# Redesigning a nanobody against a penicillin-binding protein transpeptidase domain

The target is a bacterial penicillin-binding protein transpeptidase domain-containing protein.

Target sequence: MNLNKMVRTSADNFWLEGDIRISAKEQIDFLKKVYNEEYNFKEDYYKILKDLMVEEKNSEYTLSGKTGWAQRINPQIGWHVGYVETAKDTWFFACNLDIRQNSDAEYRKEIVLMYLKELNIIE

Starting nanobody, numbered sequentially along the chain: EVKLVESGGGLVQPGGSLRLSCAASGSFILFFKMGWYRQTPGKQRDLVADIVSEDNIRYGDSVKGRFTISRDNTKNTVYLQMNSLKPEDTAVYYCYGFGLGFNSYWGQGTQVTVSS

In silico complex, binder last:
Amino acid sequence: MNLNKMVRTSADNFWLEGDIRISAKEQIDFLKKVYNEEYNFKEDYYKILKDLMVEEKNSEYTLSGKTGWAQRINPQIGWHVGYVETAKDTWFFACNLDIRQNSDAEYRKEIVLMYLKELNIIE
Amino acid sequence: EVKLVESGGGLVQPGGSLRLSCAASGSFILFFKMGWYRQTPGKQRDLVADIVSEDNIRYGDSVKGRFTISRDNTKNTVYLQMNSLKPEDTAVYYCYGFGLGFNSYWGQGTQVTVSS
Repeated sequence: MNLNKMVRTSADNFWLEGDIRISAKEQIDFLKKVYNEEYNFKEDYYKILKDLMVEEKNSEYTLSGKTGWAQRINPQIGWHVGYVETAKDTWFFACNLDIRQNSDAEYRKEIVLMYLKELNIIE
Repeated sequence: EVKLVESGGGLVQPGGSLRLSCAASGSFILFFKMGWYRQTPGKQRDLVADIVSEDNIRYGDSVKGRFTISRDNTKNTVYLQMNSLKPEDTAVYYCYGFGLGFNSYWGQGTQVTVSS
């Protein structure tokens, strides 16, 4: 199985509330281990977890993930972290965009699909 | 709704031990990182410890060697074993969980008091 990654961010490292540091790479590494069931979760727990993450499914791909919105910085940053499964590959992603008005947050999911099309991963 | 619930705080003599627990309740959520911060009145929260996995643990300098963080992924629970407690460890201890998409969650805090 091919496990590829896509990181599209204006900031790779990110501080929240003082000393909290999180990187897009850390979230992708965690997701890869969950996908491969490398933690000591029970088998049913992995199924529940993966099912809860599904955002969109069609005949071409399954998109799974979680969106976020860092509102306490300027500019605000929208995040979409997850993976997409096609018949050929699985791609892990951590993507962000600046949020300058509330309607920009809707593009957190659309920006991932745009990048996947640019990379010829989906049609 | 996800809630983080701390337990195990209390009053203890210098040199004693306490074990803190923090569990998520309510809706299921995946935390890639869980941990503990502490706060004394009038100060910002300071890192005590956080954990992604056994290979990715951080400790604050003042607790290294005395405190041990661990995580039970089957229960979505984080623990803090606090040994050799000192009066300067007196604080409110806050559990936190950090979810996918850069979403953070905090508990309400549990008081730890180290005094003769």

All structures and outcomes here are computed, so they are plausible predictions that no measurement has confirmed.

## Step 1: p.Gly99Ser + p.Phe102Met

In the binder's CDR3, Gly99 grazes target Gln27, while Phe102 rests against target Phe14, Ile22, Ser23, Gln27 and Trp79. Replacing both is predicted to be harmless but no help, and the starting sequence remains the working design. Ser99 finds no stable partner. Met102 lies against target Phe14, Leu16, Ile22 and Trp79, suggesting that a flexible hydrophobic chain can stand in for the ring.

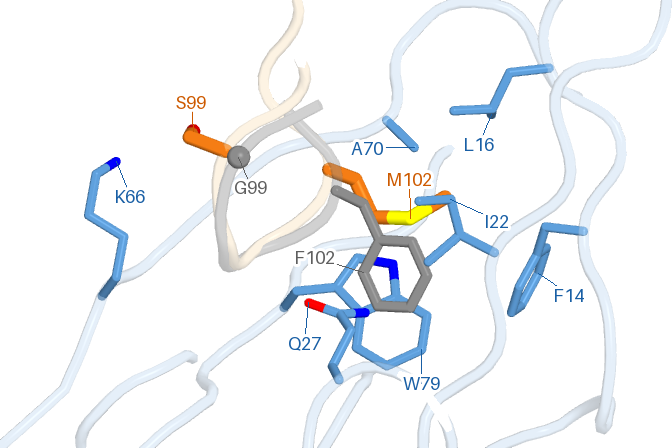
Close-up of p.Gly99Ser + p.Phe102Met near target Ile22, Gln27 and Trp79, with old side chains gray, new ones orange and target residues blue. These views use one predicted model apiece and draw its polar contacts as dashes; the text counts only contacts that most of the models share.

## Step 2: p.Ser53Asp + p.Phe98Gln + p.Ser104Asp

Binder Ser53 (CDR2) and Ser104 (CDR3) have no lasting target contacts, whereas Phe98 (CDR3) leans on target Leu16 and Ile22. The modelled interaction gets stronger, and this becomes the working design. Asp53 forms a salt bridge with target Lys33 and both packs against and hydrogen-bonds to target Tyr39. Gln98 only brushes target Gln27, and Asp104 stays unengaged. The new charge pair is the likeliest source of the gain, though it is not tested alone.

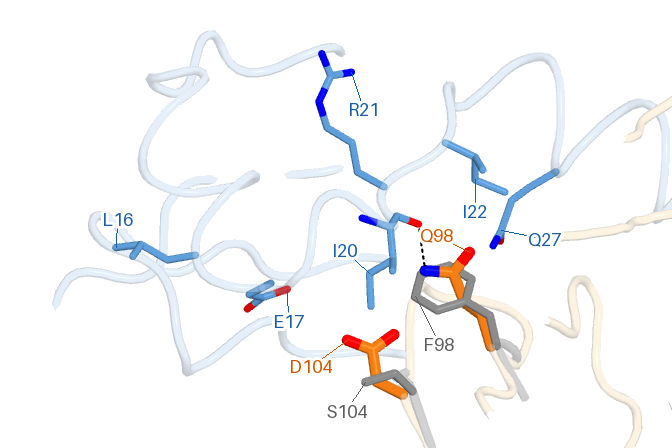
p.Phe98Gln + p.Ser104Asp beside target Leu16, Ile22 and Gln27.

## Step 3: p.Leu30Tyr + p.Leu100Gln

Binder Leu30 (CDR1) sits among target Phe30, Val34, Phe41 and Leu49, and Leu100 (CDR3) meets target Met53 and Lys66. The pair is expected to reduce affinity sharply and is dropped. The variant cannot be placed reliably on the target. Both replacements bring polar groups to largely nonpolar surroundings, and either could be responsible.

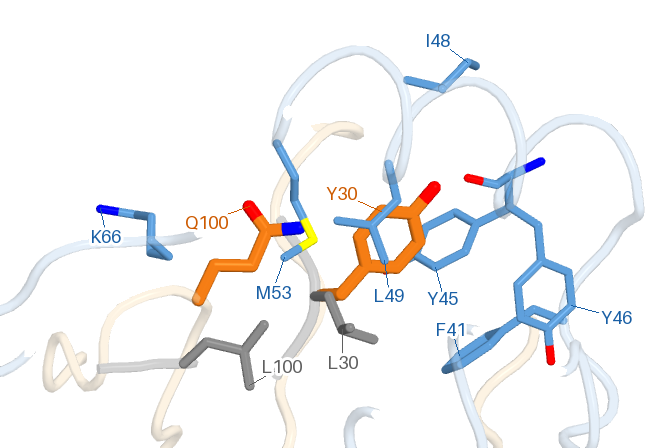
p.Leu30Tyr + p.Leu100Gln overlaid on the earlier pose, with target Phe41, Leu49, Met53 and Lys66.

## Step 4: p.Leu30Ile + p.Arg58Asn

Binder Leu30 occupies the same hydrophobic patch, and Arg58 in CDR2 has no regular partner. The modelled interaction hardly changes, so the working design stands. Ile30 keeps target Phe41 and Leu49 but loses Phe30 and Val34, and Asn58 stays free. The patch seems to tolerate a differently branched aliphatic chain.

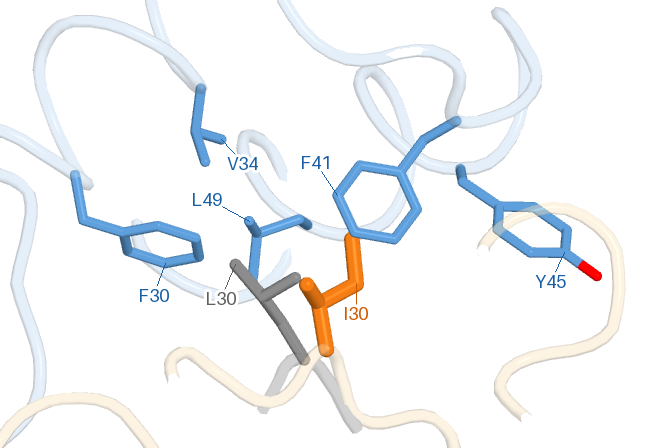
p.Leu30Ile among target Phe30, Val34, Phe41 and Leu49.

## Step 5: p.Ile29Val + p.Phe32Leu + p.Phe102Thr

In CDR1, the backbone of Ile29 hydrogen-bonds to target Tyr45, and Phe32 covers target Glu26, Gln27 and Phe30. Binder Phe102 now touches target Ser23, Gln27 and Trp79. This set is predicted to be harmful and is not kept. Val29 loses the hydrogen bond, Leu32 retains only target Phe30, and Thr102 meets target Leu16 and Trp79. Short, polar threonine may fill its site less well than phenylalanine or methionine, but the three effects cannot be separated.

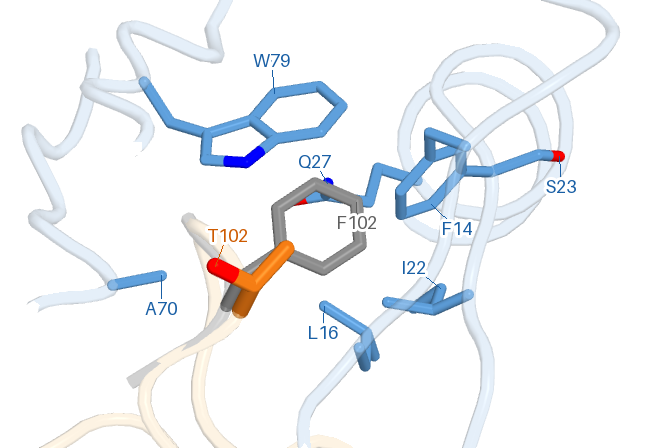
p.Phe102Thr near target Leu16, Gln27 and Trp79.

## Step 6: p.Leu30Ile + p.Asp104Leu

Binder Leu30 again starts against target Phe30, Val34, Phe41 and Leu49, while Asp104 holds nothing. Affinity is expected to stay about level, and neither replacement is adopted. Ile30 trades target Val34 for Tyr45, and Leu104 reaches target Leu16 and Ile20. The contacts do not explain why this added packing brings no benefit.

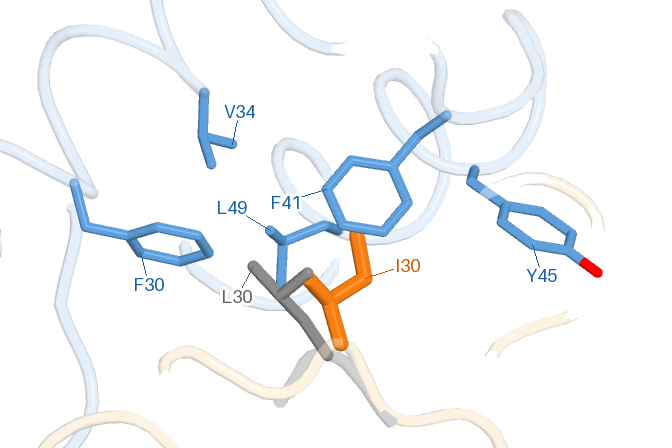
p.Leu30Ile with target Phe30, Phe41, Tyr45 and Leu49.

## Step 7: p.Ile29Leu + p.Lys33Phe + p.Leu100Phe

Binder Ile29 makes its backbone bond to target Tyr45, binder Lys33 (CDR1) has no steady partner, and Leu100 lies against target Met53 and Lys66. The modelled interaction gets much weaker, and the variant is discarded. With no dependable pose to inspect, crowding by either new ring is only a guess.

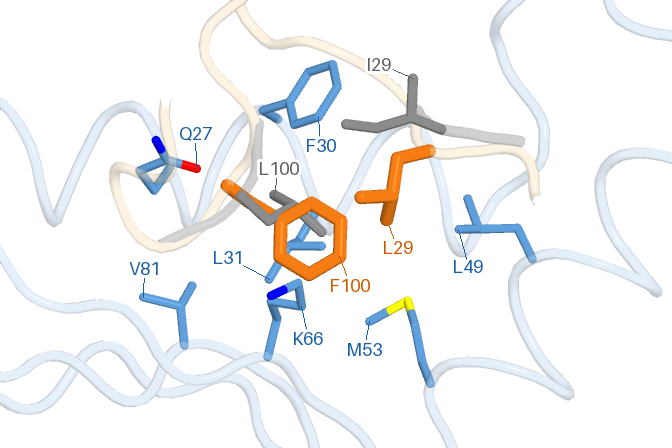
p.Ile29Leu + p.Leu100Phe with target Phe30, Leu49, Met53 and Lys66.

## Step 8: p.Phe102Met + p.Asn103Asp

Binder Phe102 contacts target Ser23, Gln27 and Trp79, and its CDR3 neighbour Asn103 hydrogen-bonds to the backbone of target Thr67. These replacements are expected to enhance affinity, and both enter the working design. Met102 preserves the packing, while Asp103 forms a salt bridge with target Lys66 and bonds to the backbone of target Trp69. The backbone of binder Leu100 also bonds to target Lys66, and binder Lys33 pairs with target Glu26. Since Met102 was part of a neutral pair in step 1, the new carboxylate probably matters more.

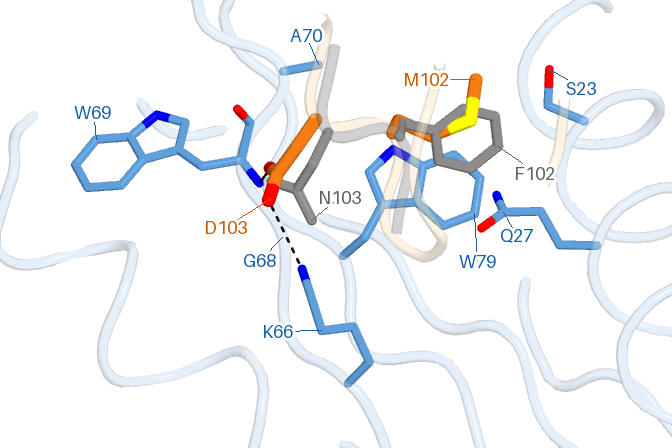
p.Phe102Met + p.Asn103Asp near target Lys66, Trp69 and Trp79.

## Step 9: p.Lys33Gln + p.Gly101Thr + p.Asp103Gly

Binder Lys33 and Asp103 pair with target Glu26 and Lys66 respectively, and the backbone of Gly101 (CDR3) bonds to target Gln27. The combination is predicted to be very harmful and is set aside. No trustworthy complex emerges. Removing two salt bridges could account for that, as could adding a branched side chain where the loop had glycine.

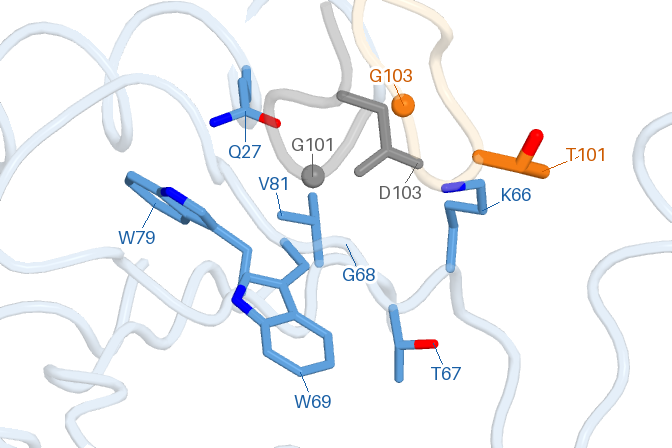
p.Gly101Thr + p.Asp103Gly overlaid on the earlier pose, with target Gln27, Lys66 and Trp69.

## Step 10: p.Phe32Tyr + p.Met102Phe

Binder Phe32 rests on target Glu26, Gln27 and Phe30, and Met102 on target Ser23, Gln27 and Trp79. The exchange is predicted to be essentially neutral, leaving the working design unchanged. Tyr32 adds a hydrogen bond to target Glu26, and Phe102 adds target Ala24. However, binder Lys33 loses its salt bridge and Leu100 its backbone bond, so gains and losses may cancel.

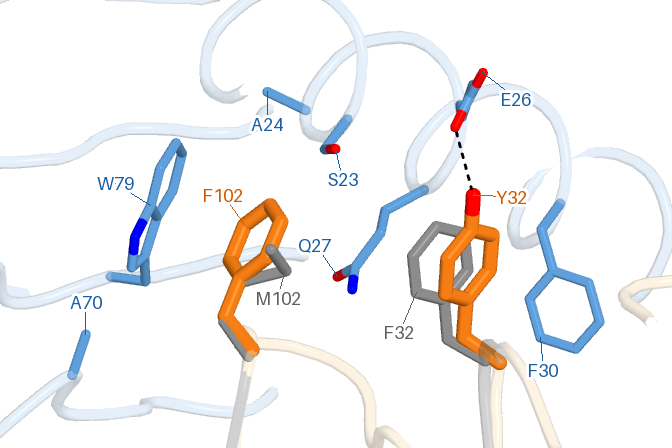
p.Phe32Tyr + p.Met102Phe beside target Glu26, Gln27 and Trp79.

## Step 11: p.Asp103Leu + p.Asp104Tyr

Binder Asp103 engages target Lys66 and the Trp69 backbone, while Asp104 just skims target Arg72. A large reduction in affinity is expected, and the pair is rejected. The binding geometry becomes uncertain. Leucine can make neither of Asp103's polar interactions, which is a plausible cause, although Tyr104 may contribute.

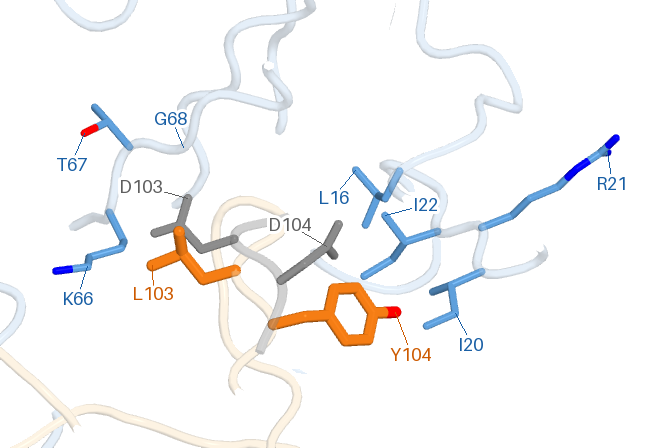
p.Asp103Leu + p.Asp104Tyr near target Ile20, Lys66 and Thr67.

## Step 12: p.Phe32Tyr + p.Asp53Lys

Binder Phe32 covers target Glu26, Gln27 and Phe30, and Asp53 holds target Lys33 and Tyr39. Here the modelled interaction gets far weaker, so the working design stays. No convincing pose is found. Because Tyr32 was tolerated in step 10, suspicion falls on Lys53, which would set a positive charge against target Lys33.

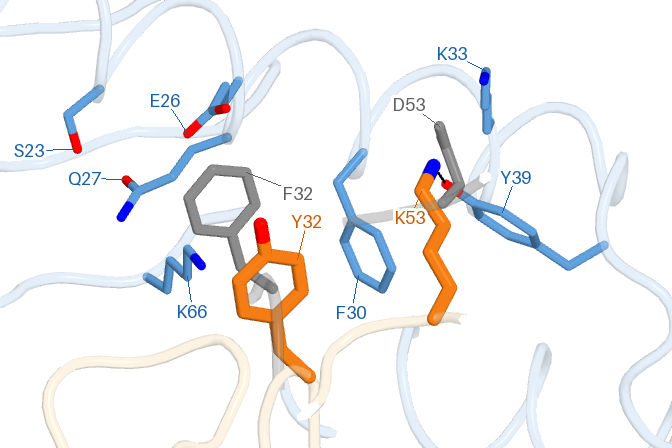
p.Phe32Tyr + p.Asp53Lys with target Glu26, Lys33 and Tyr39.

## Step 13: p.Leu30Phe + p.Asp103Tyr

Binder Leu30 now touches target Phe30, Phe41, Tyr45 and Leu49, and Asp103 is linked to target Lys66 and Trp69. The replacements are predicted to be strongly harmful and are not carried forward. The new ring at 30 keeps its neighbours and adds target Val34, but Tyr103 scarcely reaches target Trp69 and loses the salt bridge. Binder Leu100 also loses its bond to target Lys66, and Asp53 its bond to target Tyr39. Extra hydrophobic contact apparently cannot compensate for these polar links.

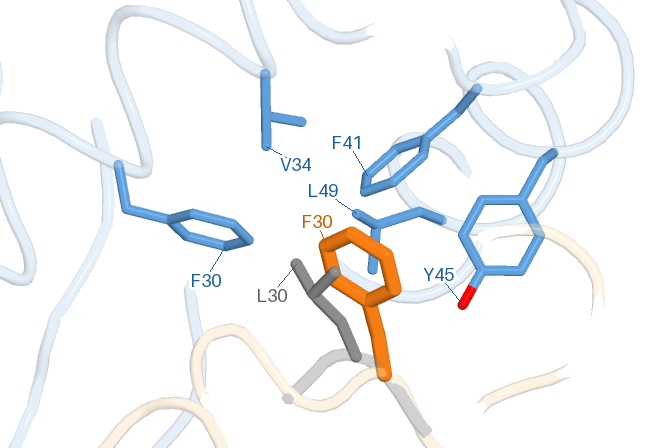
p.Leu30Phe among target Phe30, Val34, Phe41, Tyr45 and Leu49.

## Step 14: p.Phe31Leu + p.Asp53Lys + p.Gly101Ala

Binder Phe31 (CDR1) lightly touches target Phe30, Asp53 engages target Lys33 and Tyr39, and Gly101 bonds through its backbone to target Gln27. Affinity is expected to fall steeply, and the variant is dropped. It has no well-defined placement. The charge reversal at 53 is again suspect, and even a methyl group at 101 might disturb the loop.

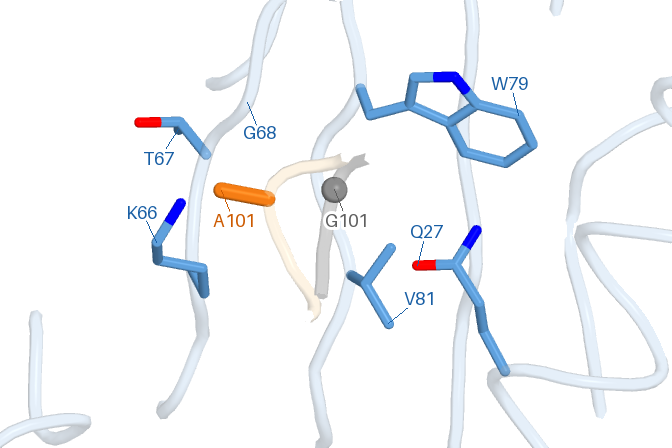
p.Gly101Ala overlaid on the earlier pose, with target Gln27, Lys66 and Trp79.

## Step 15: p.Phe28Tyr + p.Leu100Ala

Binder Phe28 (CDR1) nestles against target Tyr45, Ile48, Leu49 and Leu52. Leu100 contacts target Gln27, Phe30 and Lys66, also bonding to the last through its backbone. The modelled interaction weakens greatly, and neither replacement is kept. The pose is again unresolved. Alanine may leave a cavity, or the tyrosine hydroxyl may sit poorly on a nonpolar surface.

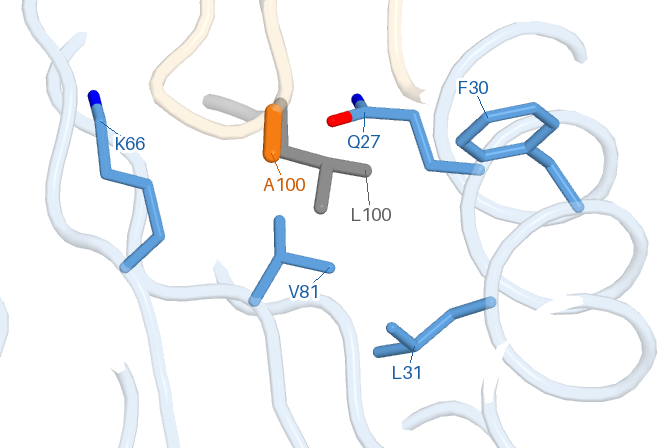
p.Leu100Ala overlaid on the earlier pose, with target Gln27, Phe30 and Lys66.

## Step 16: p.Tyr96Asp + p.Asp104Ser

Binder Tyr96, at the base of CDR3, has no consistent target contact, and Asp104 only grazes target Arg72. The pair is predicted to be helpful and joins the working design. Asp96 forms a salt bridge with target Arg72, while Ser104 packs against and hydrogen-bonds to the same arginine. Binder Gly101 gains a backbone-to-backbone bond with target Trp69. The acid seems better placed at 96 than at 104.

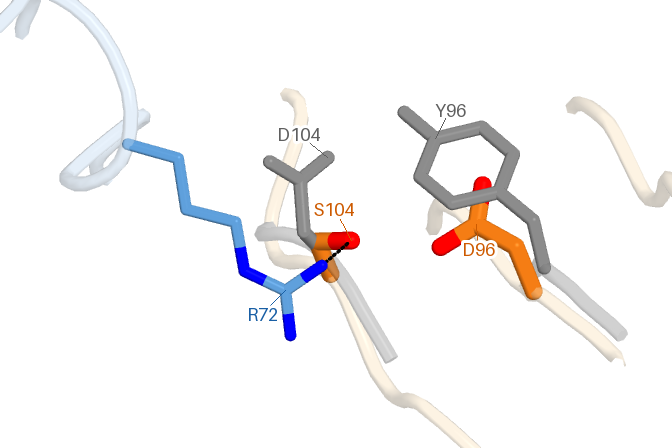
p.Tyr96Asp + p.Asp104Ser beside target Arg72.

## Step 17: p.Phe32Ala + p.Asp96Glu + p.Ser104Gly

Binder Phe32 lies on target Glu26, Gln27 and Phe30, while Asp96 and Ser104 both hold target Arg72. The modelled interaction gets stronger, making this the working design. The pose shifts: Glu96 now forms a salt bridge with target Arg21, Ala32 keeps only target Phe30, and Gly104 has no stable contact. Binder Lys33 gains packing against target Ile22 and Glu26 and a bond to the Arg21 backbone, while Phe28 and Leu30 shed some packing. Smaller side chains may permit this reseating, but no single replacement can be credited.

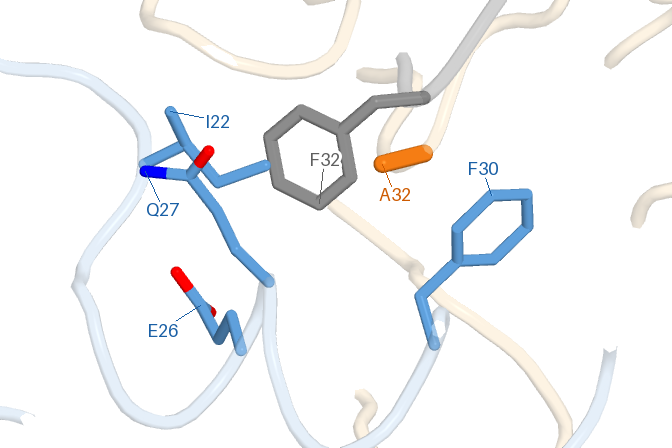
p.Phe32Ala near target Ile22, Glu26, Gln27 and Phe30.

## The resulting design

The step 17 design is the best overall, with a confidently modelled interface and much stronger predicted binding than the start. It carries p.Phe32Ala + p.Ser53Asp + p.Tyr96Glu + p.Phe98Gln + p.Phe102Met + p.Asn103Asp + p.Ser104Gly.

Final sequence: EVKLVESGGGLVQPGGSLRLSCAASGSFILFAKMGWYRQTPGKQRDLVADIVDEDNIRYGDSVKGRFTISRDNTKNTVYLQMNSLKPEDTAVYYCEGQGLGMDGYWGQGTQVTVSS

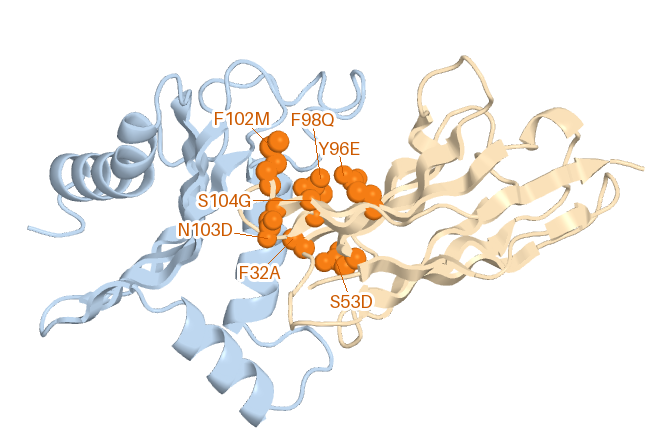
The whole final complex, with the target pale blue, the binder pale orange and side chains that differ from the start as orange spheres.

## What this target wants from a binder

The predictions favor hydrophobic anchors combined with well-placed charges. Binder Phe28 and Leu or Ile at 30 cover the target patch formed by Phe30, Phe41, Tyr45 and Leu49. Leu100 lies by target Gln27 and Lys66, Gly101 bonds to target Gln27, and Met or Phe at 102 covers target Trp79. Position 32 needs no ring in the final pose.

Acids are favored at binder 53, facing target Lys33 and Tyr39, and at 96, facing a target arginine, while binder Lys33 complements target Glu26. Asp103 is also favored: it pairs with target Lys66 in earlier poses, though that link is not evident in the final one.

The predictions argue against lysine at 53, against glycine, leucine or tyrosine at 103, and against replacing Lys33, Leu100 or Gly101 in the binder. Each warning comes from combined replacements, so the individual penalties remain inferred.